The target is an HD-GYP domain-containing protein from Thermotogota, and the sequence shown may be a single domain of it.

Target: MEGGYLAGLIDEQISLFARIVSVVDIYDALISNRSYKPSWTPYKAMTEVIKLASLDKLDSKVVQALVSVLGLYPIGTTVVLNDGRKGVVVGVNRKNPLRPILRIESGETIDLLGEKGLRVVSVIE

Starting binder, a nanobody (VHH): QVQLVETGGGLVQPGGSLKLSCAASGSISRFILVGWYRQAPGKQRELVATMLPLIPVESEDSVKGRFTISRDNAKNTVYLQMNSLKPEDTAVYYCNASEDVFLKESYWGQGTQVTVSS

Folding the sequences together gives this model.
Amino acid sequence: MEGGYLAGLIDEQISLFARIVSVVDIYDALISNRSYKPSWTPYKAMTEVIKLASLDKLDSKVVQALVSVLGLYPIGTTVVLNDGRKGVVVGVNRKNPLRPILRIESGETIDLLGEKGLRVVSVIE
Amino acid sequence: QVQLVETGGGLVQPGGSLKLSCAASGSISRFILVGWYRQAPGKQRELVATMLPLIPVESEDSVKGRFTISRDNAKNTVYLQMNSLKPEDTAVYYCNASEDVFLKESYWGQGTQVTVSS
């Protein structure tokens, strides 16, 4: 009786961990360098993982958590702003993944969450 | 290839509410970004609210707390709930669905007029 109930909880925890590992493994596989295949940028890999979640091919809540931690433009991504400046992502805004924190070429740090007139218009590899 | 049709616009008094709908002719689940934009006479089109799949992005400050974006993938429809409407919200409202967050590979609706006037 209690063994069945406890076994059911353990199975559900194992299933959740498997879904977490599946998402992370797919993301990592997309961005990893391989001797005979080009890797994807972290940005492109993140958008693919989000699309797979929207098609119910990955766990939606796990993908939501991944985006909130890593951001749509993960740290190290180089972006171009609408005013022509380039910047490197140095931080994530969890409330708005489209508006990261950047280090621009001047050395200044810009938090796009507070800069209404600035936006990312492309990603550079 | 995908057609977007907005409905739900109209004339409303200040303080009123409207719910806009954007029906897609095909599946919207393949788009990374869906959103609502508006263009008032003589002004540039501006973002009102947007969302990634399953992840609402915060609305612009001018509409924050008053407008809520949502989507129903089963109905291939995106919504904008507009509360506490003000005369400055008067504009043509456009739906967008995009395969990228930069709107380079995206589809636009024809727009629906929202007029807030006493």
């Amino acid at each position: 009786m209690e063994g069945g109930y406890l076994a059911g909880l353990i199975d559900e925890q194992i299933s959740l961990f498997a879904r977490i590992v599946s998402v992370v493994d797919i993301y990592d596989a997309l961005i990893s360098n391989r001797s005979y295949k080009p890797s994807w940028t972290p940005y492109k890999a993140m958008t693919e993982v989000i699309k797979l979640a929207s098609l119910d091919k990955l766990d939606s809540k796990v993908v939501q958590a991944l985006v909130s931690v890593l951001g749509l433009y993960p740290i190290g991504t180089t972006v171009v702003l609408n005013d022509g400046r380039k910047g490197v992502v140095v931080g994530v805004n969890r409330k708005n993944p489209l508006r990261p924190i950047l280090r621009i070429e001047s050395g200044e740090t810009i938090d796009l969450l507070g800069e209404k007139g600035l936006r990312v218009v492309s990603v550079i590899e | 290839q995908v057609q977007l049709v907005e409905t739900g616009g109209g004339l409303v008094q200040p303080g009123g509410s409207l719910k806009l709908s954007c029906a897609a002719s095909g599946s919207i689940s393949r788009f990374i970004l869906v959103g609502w934009y508006r263009q008032a006479p003589g002004k540039q089109r501006e973002l009102v609210a947007t969302m990634l799949p399953l992840i609402p992005v915060e609305s612009e400050d001018s509409v924050k707390g008053r407008f809520t974006i949502s989507r129903d993938n089963a109905k291939n429809t995106v919504y904008l709930q507009m509360n506490s409407l003000k005369p400055e919200d008067t504009a043509v409202y456009y739906c967008n669905a995009s395969e990228d967050v930069f709107l380079k590979e995206s589809y636009w609706g024809q727009g629906t007029q929202v007029t807030v006037s006493s």

The site spans a helical face from Y43 to S68, loops bearing L72, Y73, K95 to R99 and K116, and a strand around V121. Both chains are numbered sequentially, without an antibody numbering scheme. All structures and binding outcomes here are computed, not measured. Each step mutates the template, the best design so far.

## Step 1: I55R, V57E, F102L

With I55R and V57E in CDR2 and F102L in CDR3, predicted affinity falls sharply. In the template, I55 touches target V67, V57 meets target N96 and L98, and F102 lies against target Y43, Y73 and V120 to V123. The variant has no reliable pose. Adding charges to largely nonpolar contacts and removing the ring could each be costly.

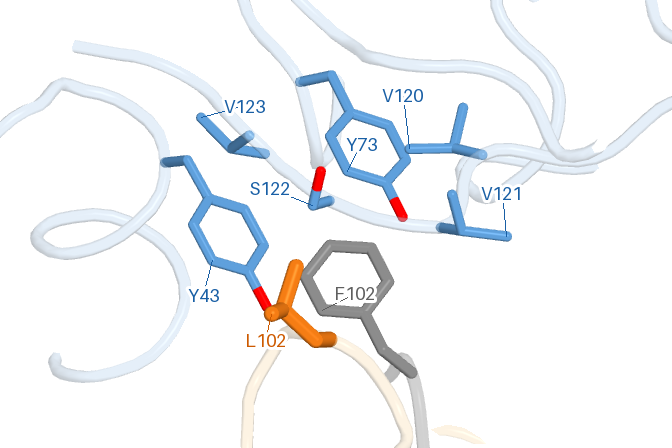
F102L, laid onto the earlier pose near target Y43, Y73 and V120 to V123, with the old side chain gray, the new one orange and the target blue. The close-ups each come from a single predicted structure, whose polar contacts are dashed; some don't hold up in repeat predictions, and the text doesn't count them.

## Step 2: V34L, L103G, K104Y

V34L in CDR1, with L103G and K104Y in CDR3, is predicted to be strongly deleterious. V34 and L103 make no steady target contact, and K104 only grazes target V121 and S122, so contacts do not explain why the pose becomes uncertain. The mutations may disturb the binder's own loops.

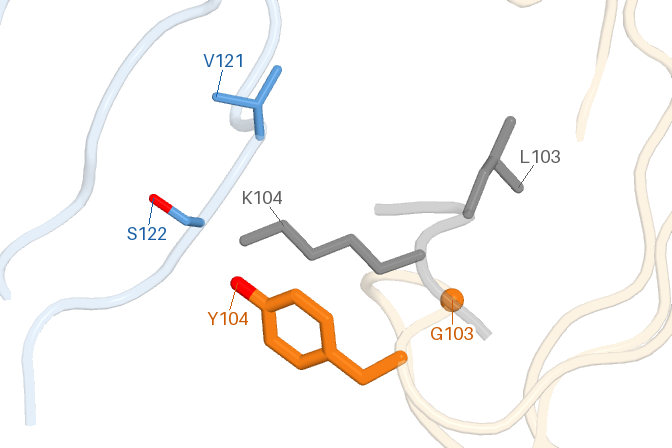
K104Y and L103G near target V121 and S122.

## Step 3: V101M

The CDR3 mutation V101M lowers predicted affinity greatly. Valine nestles among target Y43, L72, Y73 and L98, whereas the methionine variant cannot be placed with confidence. Both residues are hydrophobic, which suggests that this pocket selects for a compact shape.

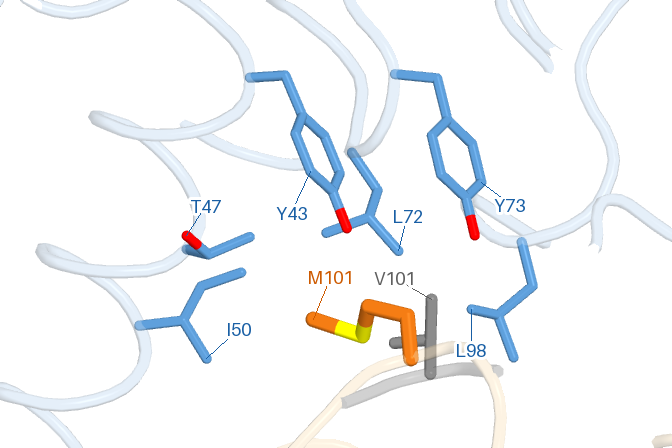
V101M among target Y43, L72, Y73 and L98.

## Step 4: L33F, T50H, L52M

Predicted affinity drops steeply with L33F in CDR1 and T50H and L52M in CDR2. L33 and T50 brush target L98, L52 brushes target P97, and no dependable pose survives their replacement. Larger or longer side chains may crowd this loop, though the cause is unresolved.

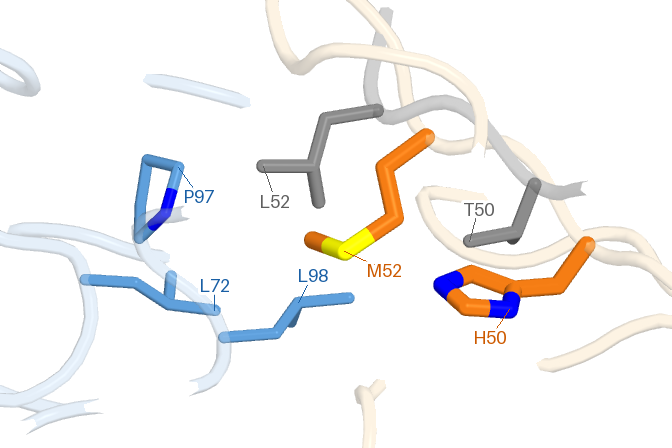
L52M and T50H beside target L72, P97 and L98.

## Step 5: V57H

On its own, V57H in CDR2 is predicted to be highly deleterious. Valine rests against target N96 and L98; with histidine, the binding mode is uncertain. A polar ring probably fits poorly where a small, branched side chain sat.

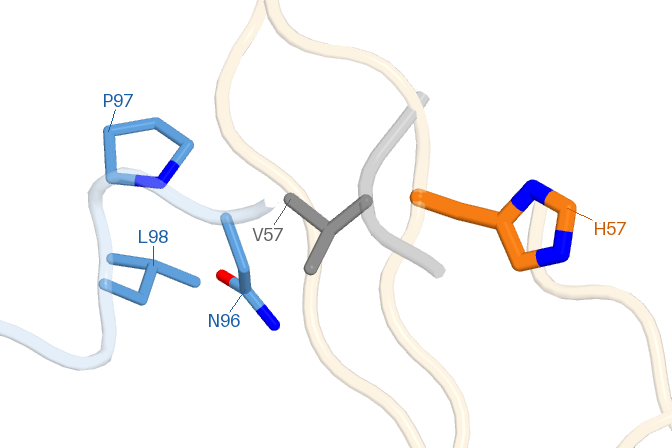
V57H against target N96, P97 and L98.

## Step 6: L33V

L33V in CDR1 brings a large fall in predicted affinity. Leucine's marginal contact with target L98 hardly accounts for the loss of a credible pose. It may instead help support the neighboring binder loops.

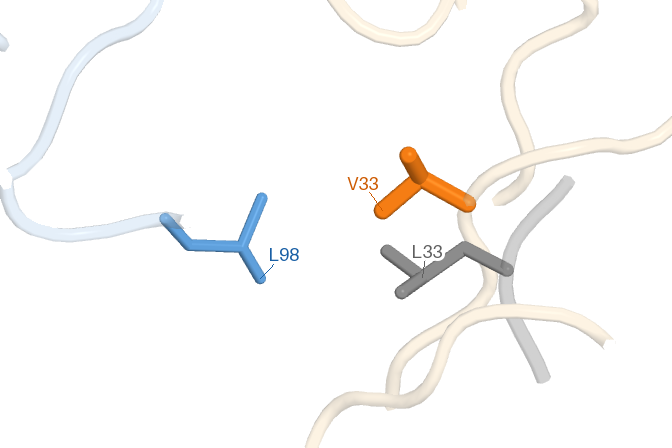
L33V near target L98.

## Step 7: P53Y

Predicted affinity rises with P53Y in CDR2. Proline touches target I50 and S54; tyrosine keeps both and extends to A53 and Q64. Its broad ring plausibly covers more of the helical face.

The surroundings shift too. Binder V57, through its backbone, and E58 gain hydrogen bonds to target N96, and binder L52 reaches target L98. Binder L54 loses its contact with target S60 and its backbone hydrogen bond to Q64, while binder V101 leaves target Y73. This variant becomes the template.

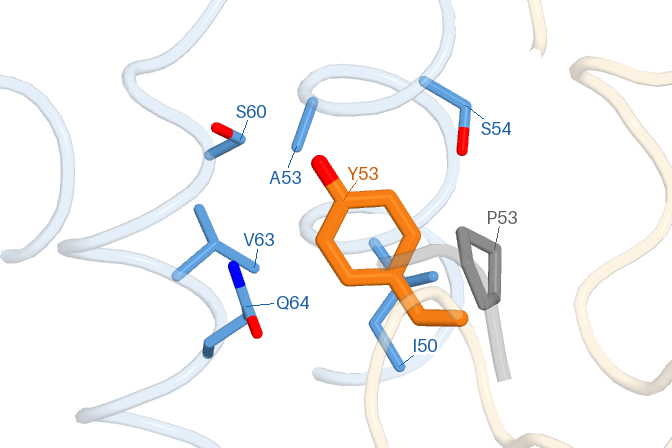
P53Y against target I50, A53, S54, S60, V63 and Q64.

## Step 8: V57T, E58D, S106E

V57T and E58D in CDR2, with S106E in CDR3, are predicted to be beneficial. Threonine, similar in shape to valine, retains the backbone hydrogen bond to target N96 and the packing with N96 and L98. Aspartate preserves glutamate's hydrogen bond to N96 and salt bridge to target R99, and also packs against R99. Position 106 has no steady target contact before or after.

Binder I55 gains target P97 and binder V101 gains packing with target Y43, while binder L52 leaves target L98. The shorter acid may draw the loops together, but no mutation can be credited alone. All three are carried forward in the template.

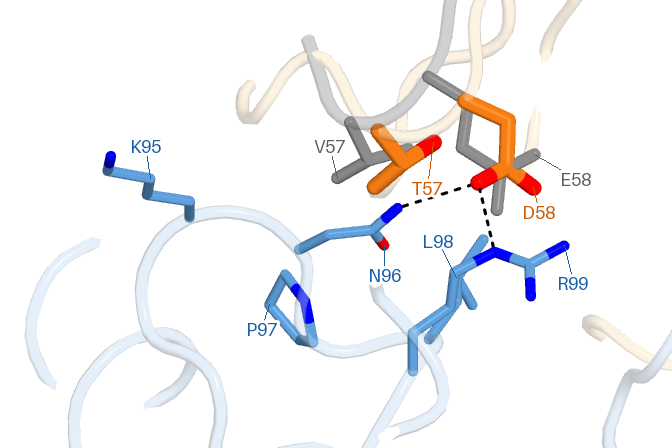
V57T and E58D along target K95 to R99.

## Step 9: S29I, I55F, V101I

Combining S29I in CDR1, I55F in CDR2 and V101I in CDR3 sends predicted affinity far down. Position 29 still touches target S54 and L55, but F55 loses target V67. I101 trades target L98 for Y73 and lacks valine's backbone hydrogen bond to Y43. Binder I32 also loses target T47 and K51, so the added bulk may unseat the binder.

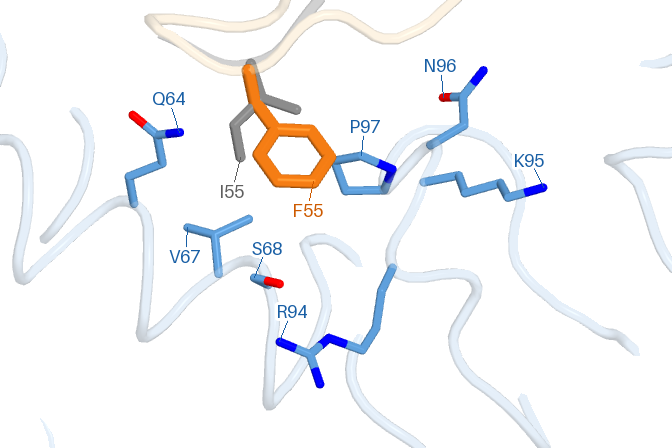
I55F near target Q64, V67, S68 and R94 to P97.

## Step 10: I28L

I28L in CDR1 is predicted to be neutral. Neither isomer contacts the target steadily, consistent with a conservative exchange outside the interface. The template keeps I28.

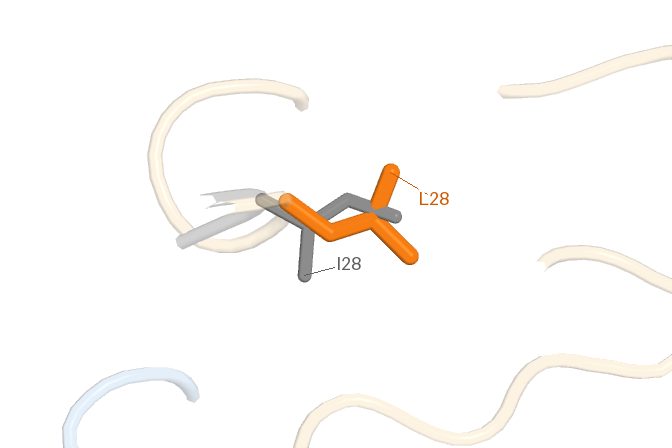
I28L, with no target residue close enough to be drawn.

## Step 11: Y53L, I55M, D58E

Predicted affinity falls with the CDR2 mutations Y53L, I55M and D58E. Tyrosine spans target I50, A53, S54, S60, V63 and Q64, of which leucine reaches only A53. M55 loses target V67. E58 keeps the salt bridge to target R99 but loses the packing there and the hydrogen bond to N96. Thinner coverage of the helices is a likely contributor.

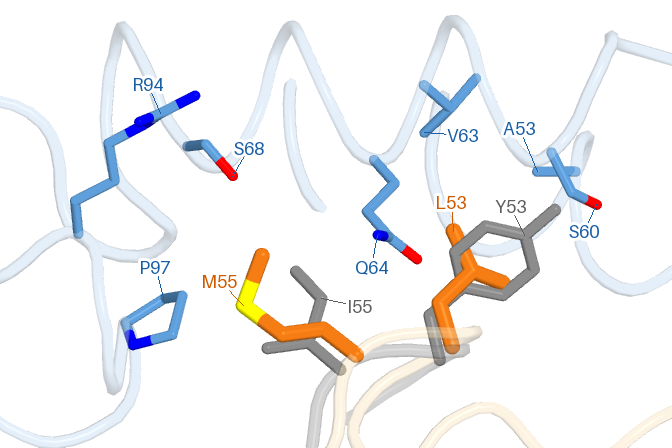
Y53L and I55M near target A53, S60, V63, Q64 and P97.

## Step 12: L52F, T57S, D58K

Together, L52F, T57S and D58K in CDR2 are predicted to be severely deleterious, and no trustworthy pose emerges. Phenylalanine adds bulk where leucine meets target L72 and P97, and serine removes a methyl group beside target N96 and L98. Lysine puts a positive charge where aspartate paired with target R99, making repulsion one plausible cause.

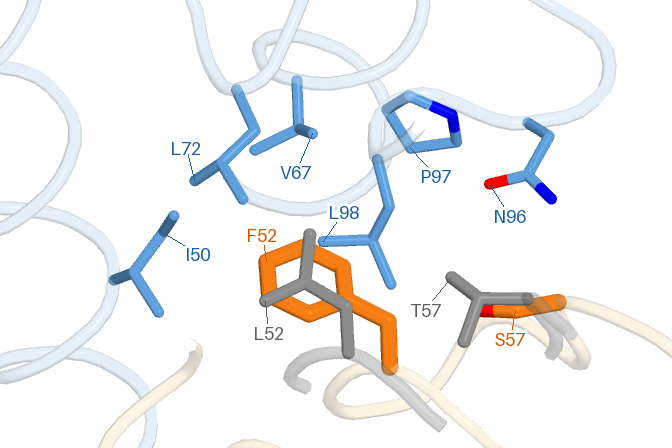
L52F and T57S near target L72, N96, P97 and L98.

## Step 13: S29T, P56A, T57L

S29T in CDR1, with P56A and T57L in CDR2, reduces predicted affinity. T29 loses target L55 and only skims S54, while A56 gives up proline's faint contact with target K95. L57 still packs against target N96 and L98 but lacks the backbone hydrogen bond. New backbone hydrogen bonds, from binder L54 to target Q64 and binder F102 to target R119, evidently do not compensate.

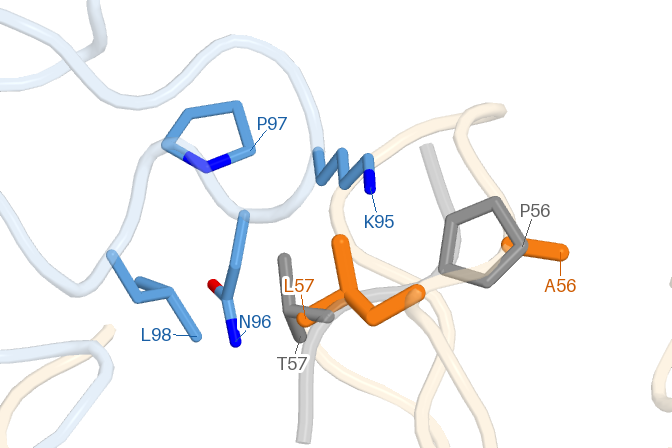
T57L and P56A along target K95 to L98.

## Step 14: K104E

The charge reversal K104E in CDR3 is predicted to be deleterious. Lysine's light touch on target V121 disappears, and farther away binder S29 loses target L55 and binder Y53 loses target V63. The pose may shift, but the local contacts offer little explanation.

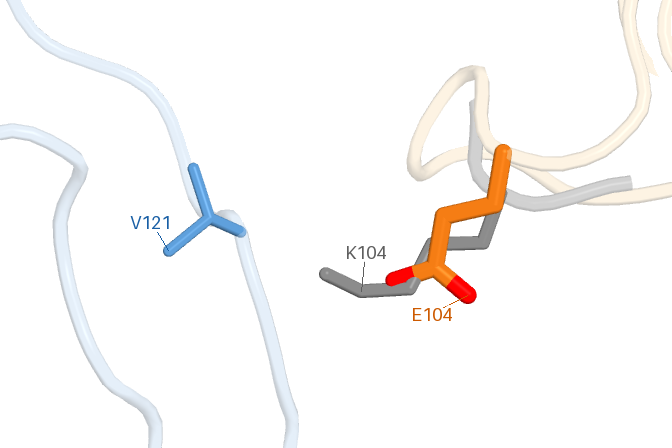
K104E near target V121.

## Step 15: S29Q, I32L, L33F

With S29Q, I32L and L33F in CDR1, predicted affinity declines. Q29 adds hydrogen bonding to target S54 but loses L55, and F33 packs more firmly against target L98. L32 keeps target I50 while losing T47 and K51, and binder V101 loses packing with target Y43. The lost packing may outweigh the gains.

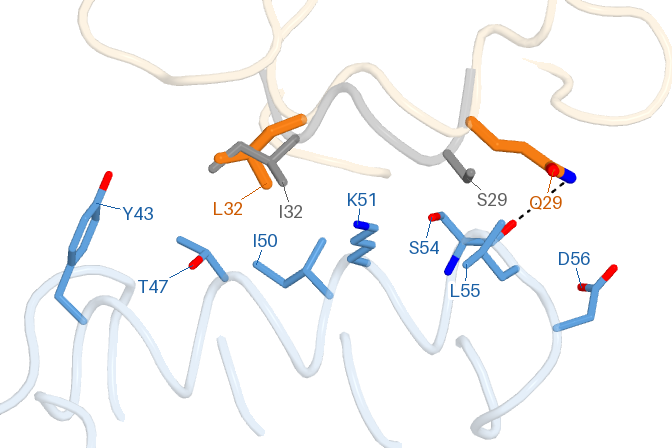
I32L and S29Q near target T47, I50, K51, S54 and L55.

## What the target asks of a binder

The best design is the template from step 8, carrying P53Y, V57T, E58D and S106E. Its predicted affinity is far above that of the start, and its modelled interface is moderately confident.

Final binder: QVQLVETGGGLVQPGGSLKLSCAASGSISRFILVGWYRQAPGKQRELVATMLYLIPTDSEDSVKGRFTISRDNAKNTVYLQMNSLKPEDTAVYYCNASEDVFLKEEYWGQGTQVTVSS

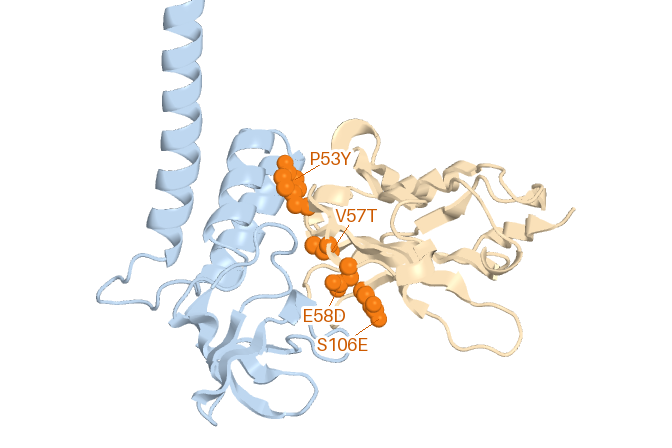
The final complex, with the target pale blue, the binder pale orange and side chains that differ from the start as orange spheres.

The predictions favor broad coverage of the target's helices: tyrosine at binder position 53, supported by S29, I32 and I55. Along the target's N96 to R99 loop, they favor L52, a small branched residue at binder position 57 and an acid, probably aspartate, at 58. Binder D61 adds a salt bridge to target K116. In CDR3, compact V101 fits beside target Y43, L72 and L98, while aromatic F102 spans the target's tyrosines and strand. Several of these preferences rest on combined mutations and remain tentative.

The predictions argue against bulkier residues at binder positions 57 and 101 and, less certainly, a positive charge facing target R99. They also favor retaining binder L33 and K104, where single mutations lower predicted affinity despite minimal contact with the target.